# Substitutions in a nanobody modelled against a DUF2513 domain-containing protein

A glycine set within a helix is the most distinctive residue of the site on this target, a DUF2513 domain-containing protein. Having no side chain, it leaves room for a binder to approach the backbone, amid aliphatic residues bordered by charged ones.

Target sequence: MRRDPDLEREILLAIESYDGEAAPGYANLGDLGAARIQVNYQVRLLDEAGLIFAVDAETMGDRFAMLPIRLTMAGHEYLDTIRDEEVWRRTKEGARAVGSFSLATLGALARGLVREKIRKHTGVEVDL

Starting nanobody: EVQLVESGGGLVQAGGSLRLSCVASGIDYDLKFMAWYRQPPGNERDWVATIFEDEAYYADSVKGRFTVSRDNAKNTLYLQMNSLEPEDTATYYCWDLFDDIWGQGTLVTVSS

Here is the predicted structure of the unmutated complex.
């Protein structure tokens, strides 16, 4: 199973947008247009990376299954940098031009792009 | 307004060397993410080399032969090309990811 950065982003967005109320408070990801095993695998990787908090729900009939509970603070911060569609497209262009789709690389690129967007719009230089 | 201008292209014999320059103009320009691409005649633009966060990255086809560098005081990106091959013939462009701008290109022709 391979990492899918686009699917990972869609999962983060889905968890953020889920507004279910009661315990057991876990997010319903809905239909993400990907196979269930692929979604399960990316959720497990996002949990391992500390971007989400999820609980193990694996069964023989449902490999890699996890119940996503919420974004962590790191998950929110990462999603904030890559949330914009144009920023995400350009982040991936940069990742190809460095040969790495690691979360660290994606985050650094996205932060740079967001910082530049703010500078062009306001004239103010910010650290992110 | 930010502009990128490449120079240093020309005709060179196989095995030769060239140094390309890309000069950035604009107030307080910062060369944070700069890349070289090339477009061989009749083909799509291919990635060559990148500088990002003081690290250099290279396409496999140019590793060991090409070196990307920059001089922030002069707002200039360089591409040192050694051991040139006919397959290196292309128009070379510099690209700034963060400003999303390209230069006009400089033609490199490597003859056998």
């Amino acid at each position: 199973m391979r990492r899918d950065p686009d699917l990972e982003r869609e999962i983060l967005l889905a968890i953020e947008s889920y507004d279910g109320e009661a315990a057991p408070g876990y997010a319903n990801l809905g239909d993400l247009g990907a196979a269930r095993i692929q979604v399960n695998y990316q959720v497990r990787l996002l949990d391992e990376a500390g971007l989400i908090f999820a609980v193990d729900a694996e069964t023989m009939g449902d490999r890699f299954a996890m119940l996503p509970i919420r974004l962590t603070m790191a998950g929110h911060e990462y999603l904030d940098t890559i949330r914009d569609e144009e920023v995400w497209r350009r982040t991936k262009e940069g990742a190809r031009a460095v040969g790495s789709f690691s979360l660290a690389t994606l985050g650094a690129l996205a932060r740079g792009l967001v910082r530049e967007k703010i500078r062009k719009h306001t004239g103010v230089e910010v650290d992110l | 307004e930010v502009q990128l201008v490449e120079s240093g292209g020309g005709l060179v014999q196989a095995g030769g060397s060239l140094r390309l320059s890309c000069v950035a103009s604009g107030i307080d320009y910062d060369l944070k993410f700069m890349a070289w691409y090339r477009q061989p005649p009749g083909n799509e633009r291919d990635w060559v080399a990148t500088i990002f966060e003081d690290e250099a990255y290279y396409a496999d086809s140019v590793k060991g032969r090409f070196t990307v560098s920059r001089d922030n005081a002069k707002n200039t990106l360089y591409l040192q090309m050694n051991s040139l091959e006919p397959e290196d013939t292309a128009t070379y462009y510099c690209w700034d990811l963060f400003d999303d701008i390209w230069g006009q290109g400089t033609l490199v022709t490597v003859s056998s």

All structures and effects on binding described here are computed, not measured. Numbering is sequential along each chain and follows no antibody scheme. Each design is compared with the template, meaning the best design so far.

## 1. Y57F

Y57F, in the binder's CDR2, is predicted to be very harmful. Y57 rests against target V98, whereas the variant cannot be placed reliably on the target. Only a hydroxyl is removed, and it has no modelled hydrogen bond to the target, so the contacts do not explain the loss. The starting design remains the template.

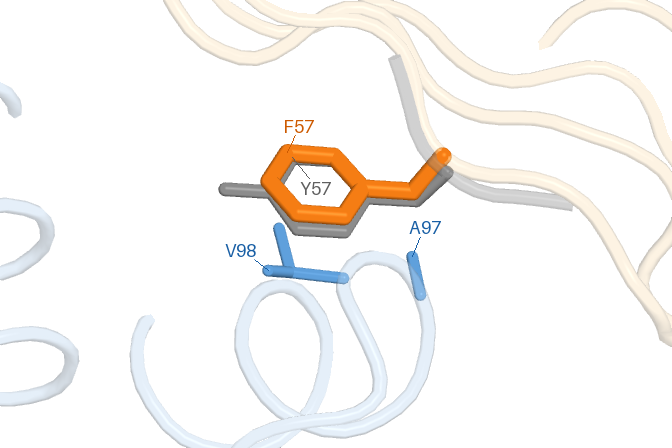
Y57F, with the old side chain in gray, the new one in orange and target A97 and V98 in blue. Throughout, dashed lines are the polar contacts of just the one model drawn; the description keeps to bonds found in a majority of the models.

## 2. F33M

The CDR1 substitution F33M comes out far behind in the prediction. F33 covers the target's helical glycine, G94, along with A97, V98 and L109; with methionine, no dependable complex emerges. Both side chains are hydrophobic, which suggests that this patch also needs the flat, rigid shape of the ring.

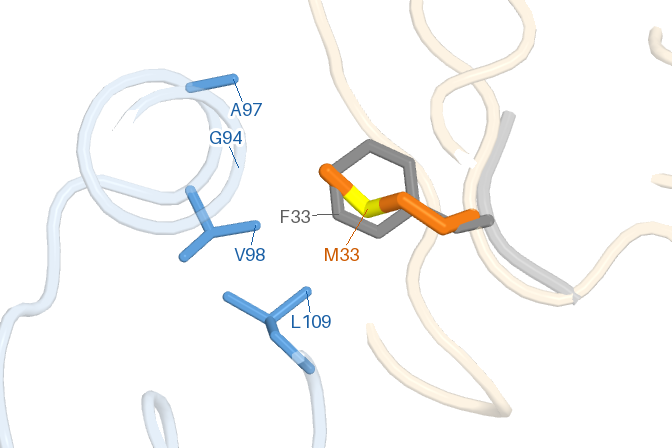
F33M beside target G94, A97, V98 and L109.

## 3. L97Y

L97Y, in CDR3, is predicted to boost binding and enters the template. L97 touches target R90, G94 and L113, and its backbone hydrogen-bonds to R90. Tyrosine keeps these contacts, reaches target L109 and adds a hydrogen bond to the backbone of R90. The broader coverage and new bond probably outweigh the losses elsewhere: binder F52 leaves target A108, and the backbone of binder F98 no longer bonds to R90.

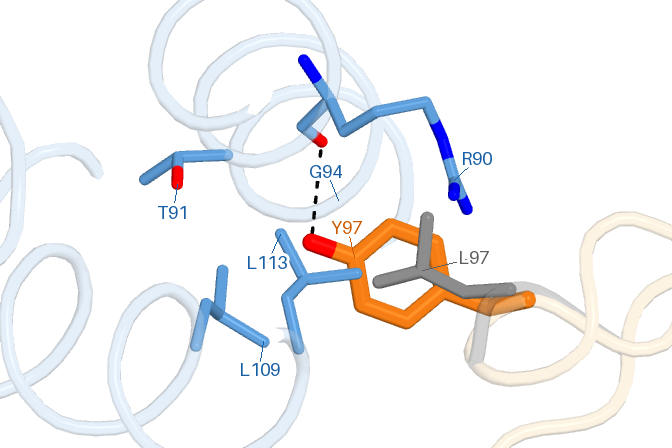
L97Y among target R90, T91, G94, L109 and L113.

## 4. F33Y

By the score, F33Y is far inferior to the new template. The binder's phenyl ring sits on target G94, A97, V98 and L109, but the tyrosine variant has no trustworthy placement. A plausible reading is that this nonpolar patch offers the added hydroxyl neither room nor a partner to replace the water it sheds.

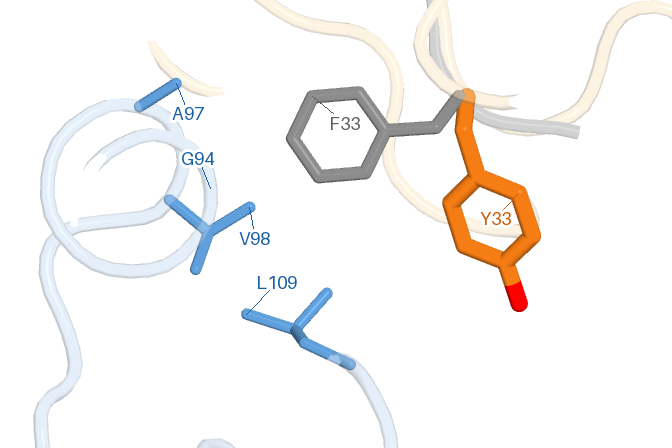
F33Y laid onto the template's pose, with target G94, A97, V98 and L109.

## 5. D30G

D30G, in CDR1, is predicted to be harmless but brings no clear gain. Neither aspartate nor glycine maintains contact with the target, which may be why removing the charge matters so little. The template keeps D30.

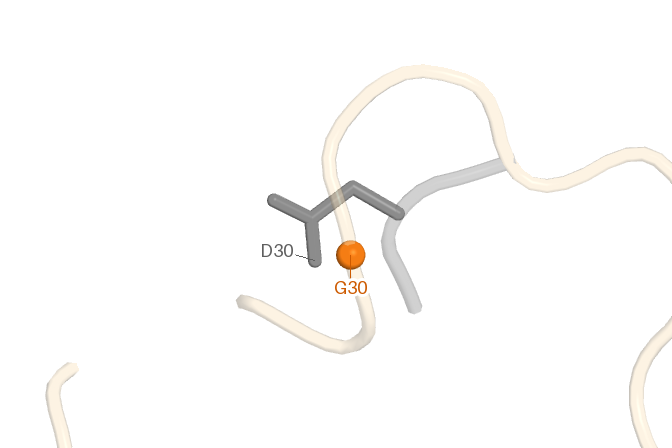
D30G, with no target residue near enough to be drawn.

## 6. D99R

The CDR3 charge reversal D99R is predicted to diminish binding. D99 lies against target K120 and forms a salt bridge with it, although it is close to the like-charged target E116. Arginine pairs with E116 instead, but approaches the positive target R119.

Binder F98 gains contact with target L109, while target A97 loses its packing with binder F33 and W47 and its hydrogen bond from binder T50. Since either charge at position 99 meets both attraction and repulsion, the loosening around A97 may be the greater cost. D99 stays.

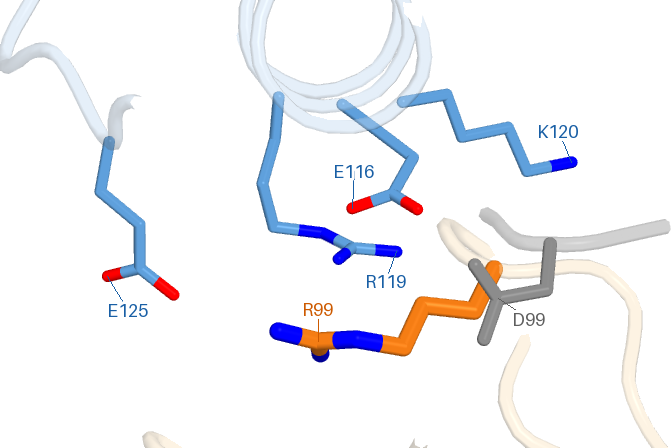
D99R near target E116, R119, K120 and E125.

## 7. T50Y

With T50Y in CDR2, the design falls far behind in the prediction. The small T50 hydrogen-bonds to the backbone of target A97, and the variant finds no convincing binding arrangement. Tyrosine also carries a hydroxyl, but at the end of a bulky ring that probably cannot fit where the two proteins approach so closely.

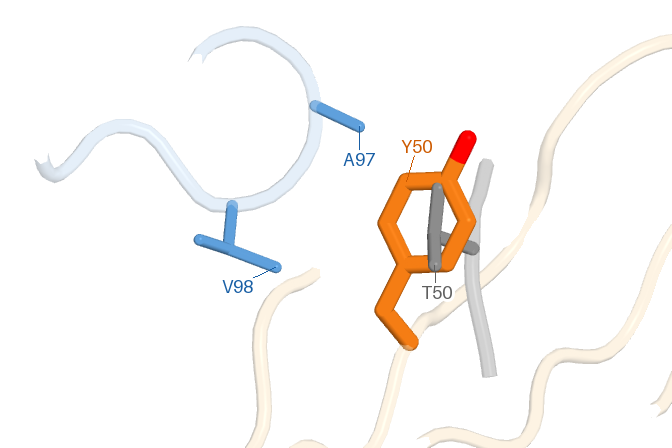
T50Y next to target A97 and V98.

## 8. Y97K

Y97K is predicted to diminish binding sharply. Binder Y97 spans target R90, G94, L109 and L113 and hydrogen-bonds with R90; with lysine, the position of the binder becomes uncertain. Losing the ring and bringing a positive charge near an arginine and nonpolar leucines could both contribute.

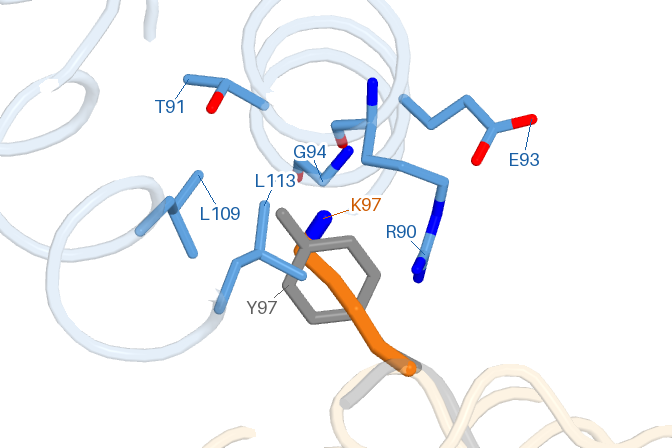
Y97K laid onto the template's pose, with target R90, T91, E93, G94, L109 and L113.

## 9. Y97V

The Y97V design is far inferior by the score, and no reliable complex is modelled. Valine is uncharged, but it seems too short to bridge from target R90 to L113 as tyrosine and leucine do. Together with the lysine result, this suggests that the position needs both reach and a substantial nonpolar surface. Y97 is retained.

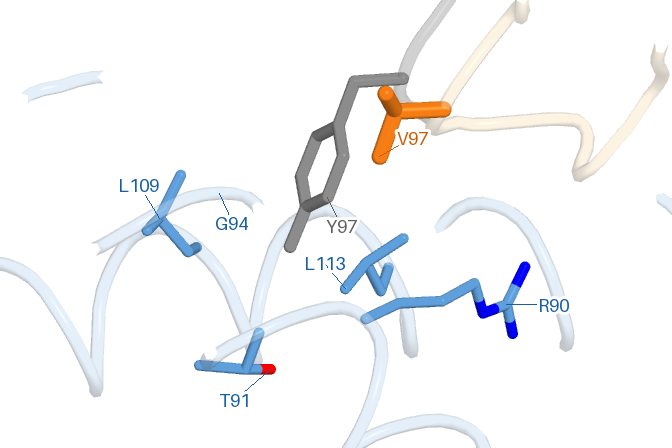
Y97V among target R90, T91, G94, L109 and L113.

## 10. F98Y

F98Y, in CDR3, comes out about level in the prediction. Either ring lies along target G112, L113 and E116, so the hydroxyl appears to be accommodated at this more polar edge. Binder K32 trades its proximity to target R115 for a salt bridge with E116, and binder D99 is no longer near E116, but binder Y97 loses contact with target L109. These shifts give no net advantage, and the template keeps F98.

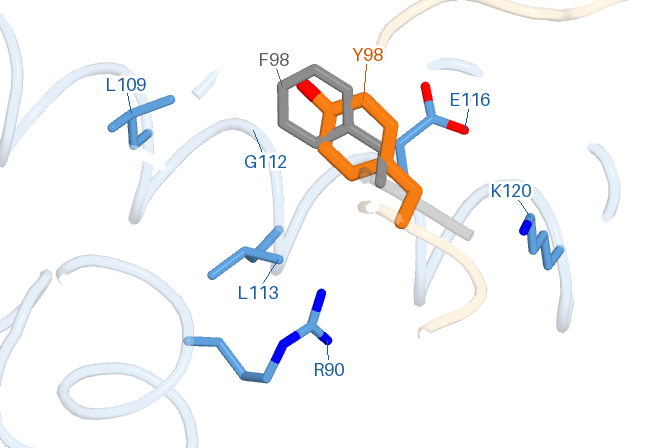
F98Y with target R90, L109, G112, L113, E116 and K120.

## 11. F52L

The CDR2 substitution F52L is predicted to be harmful and is not kept. F52 contacts target V98 and L109, whereas leucine only grazes V98. Binder K32 also moves away from the like-charged target R115, but any relief is insufficient. The smaller side chain probably leaves too much of the hydrophobic surface uncovered.

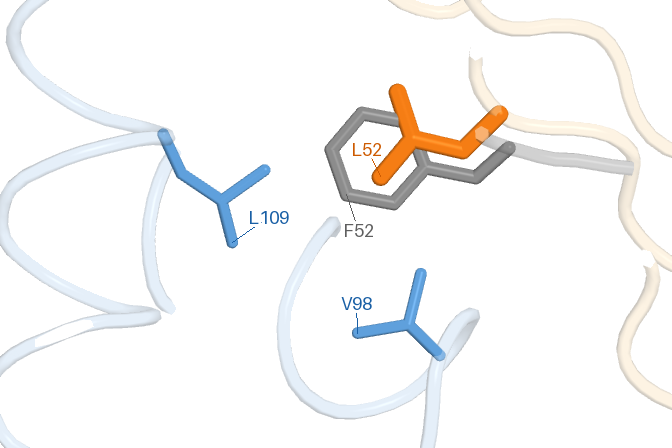
F52L beside target V98 and L109.

## 12. F98D

F98D comes out far behind the template in the prediction. Binder F98 covers target G112, L113 and E116, and the aspartate variant has no well-defined docking geometry. The likely reasons are the loss of an aromatic face, which both phenylalanine and tyrosine supply, and the arrival of a negative charge beside E116.

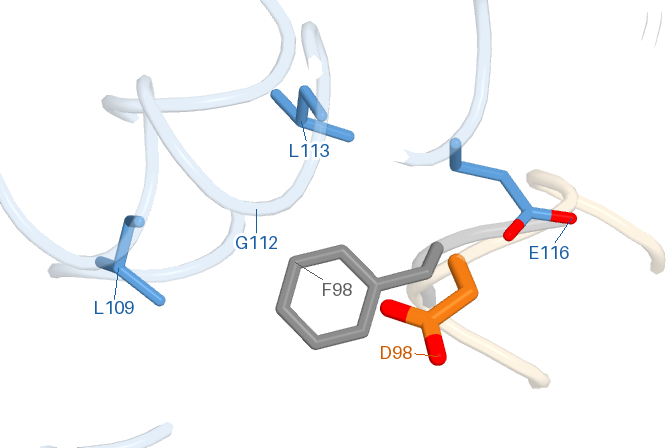
F98D near target L109, G112, L113 and E116.

## 13. F52W

F52W is predicted to be helpful, and it joins L97Y in the template. Where phenylalanine meets target V98 and L109, tryptophan meets A108 and L109. Binder W47 now takes up contact with V98, and binder Y97 extends to target E93. The order of leucine, phenylalanine and tryptophan suggests that a larger, flatter side chain covers this nonpolar stretch of helix better.

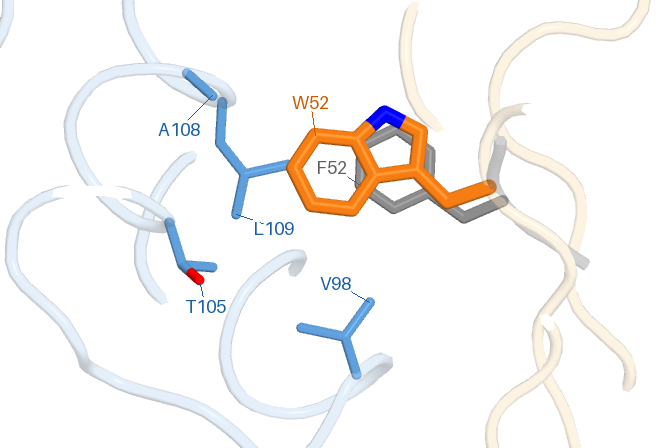
F52W with target V98, T105, A108 and L109.

## 14. Y57H

By the score, Y57H is on a par with the template. Histidine preserves the contact that tyrosine makes with target V98 and adds a hydrogen bond to its backbone. Meanwhile, binder W47 loses V98 and binder F98 loses target E116, which may offset the new bond. Y57 stays.

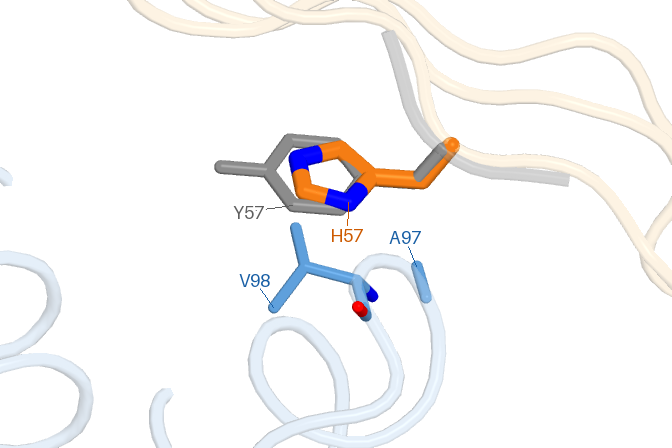
Y57H next to target A97 and V98.

## 15. F33E

F33E is predicted to be severely harmful, leaving no credible model of the complex. Glutamate would put a charge where the binder's ring covers target G94, A97, V98 and L109, none of which can neutralize it. Along with methionine and tyrosine, it points to a narrow preference for a plain phenyl ring.

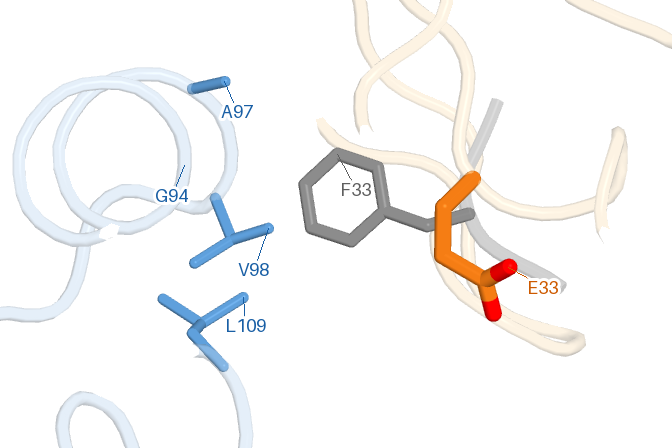
F33E beside target G94, A97, V98 and L109.

## 16. Y57F

Y57F, now made in the F52W/L97Y template, is predicted to be harmless, with no clear gain, and is not carried forward. Both rings rest on target V98, so the hydroxyl appears dispensable here. The same substitution falls far behind in design 1. The improved interface may tolerate it better, although the contributions of W52 and Y97 to that tolerance cannot be separated.

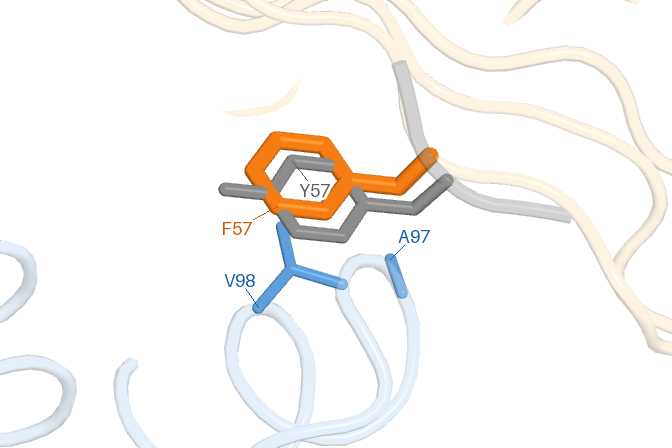
Y57F with target A97 and V98.

## The final design and what the target favors

The best design is F52W/L97Y, which is far superior to the starting nanobody by the score and has a confidently predicted interface.

Final sequence: EVQLVESGGGLVQAGGSLRLSCVASGIDYDLKFMAWYRQPPGNERDWVATIWEDEAYYADSVKGRFTVSRDNAKNTLYLQMNSLEPEDTATYYCWDYFDDIWGQGTLVTVSS

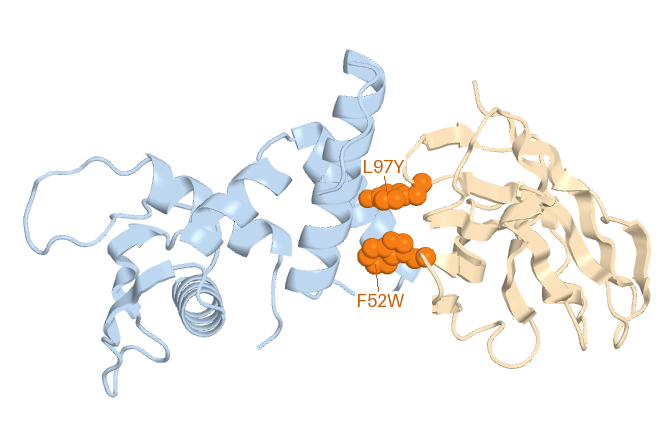
The whole final complex, with the target in pale blue, the binder in pale orange and the substituted side chains W52 and Y97 as orange spheres.

The predictions favor aromatic side chains laid over the target's glycines, alanines and neighboring aliphatic residues. Among the residues tried, binder position 33 needs phenylalanine over target G94, A97, V98 and L109. Position 97 does best with tyrosine, which combines broad packing with hydrogen bonds to target R90. Position 52 prefers tryptophan against target A108 and L109, and position 98 accepts phenylalanine or tyrosine over target G112 and L113.

Around this core, the predictions favor keeping the binder's small T50, which, like framework W47, hydrogen-bonds to the backbone of target A97. They also prefer aspartate to arginine at position 99, opposite target K120. Binder position 30 tolerates glycine, and position 57 accepts tyrosine, histidine or phenylalanine once W52 and Y97 are present. The changes to avoid are charges at 33, 97 or 98, smaller aliphatic residues at 52 or 97, bulk at 50, and even conservative substitutions at 33.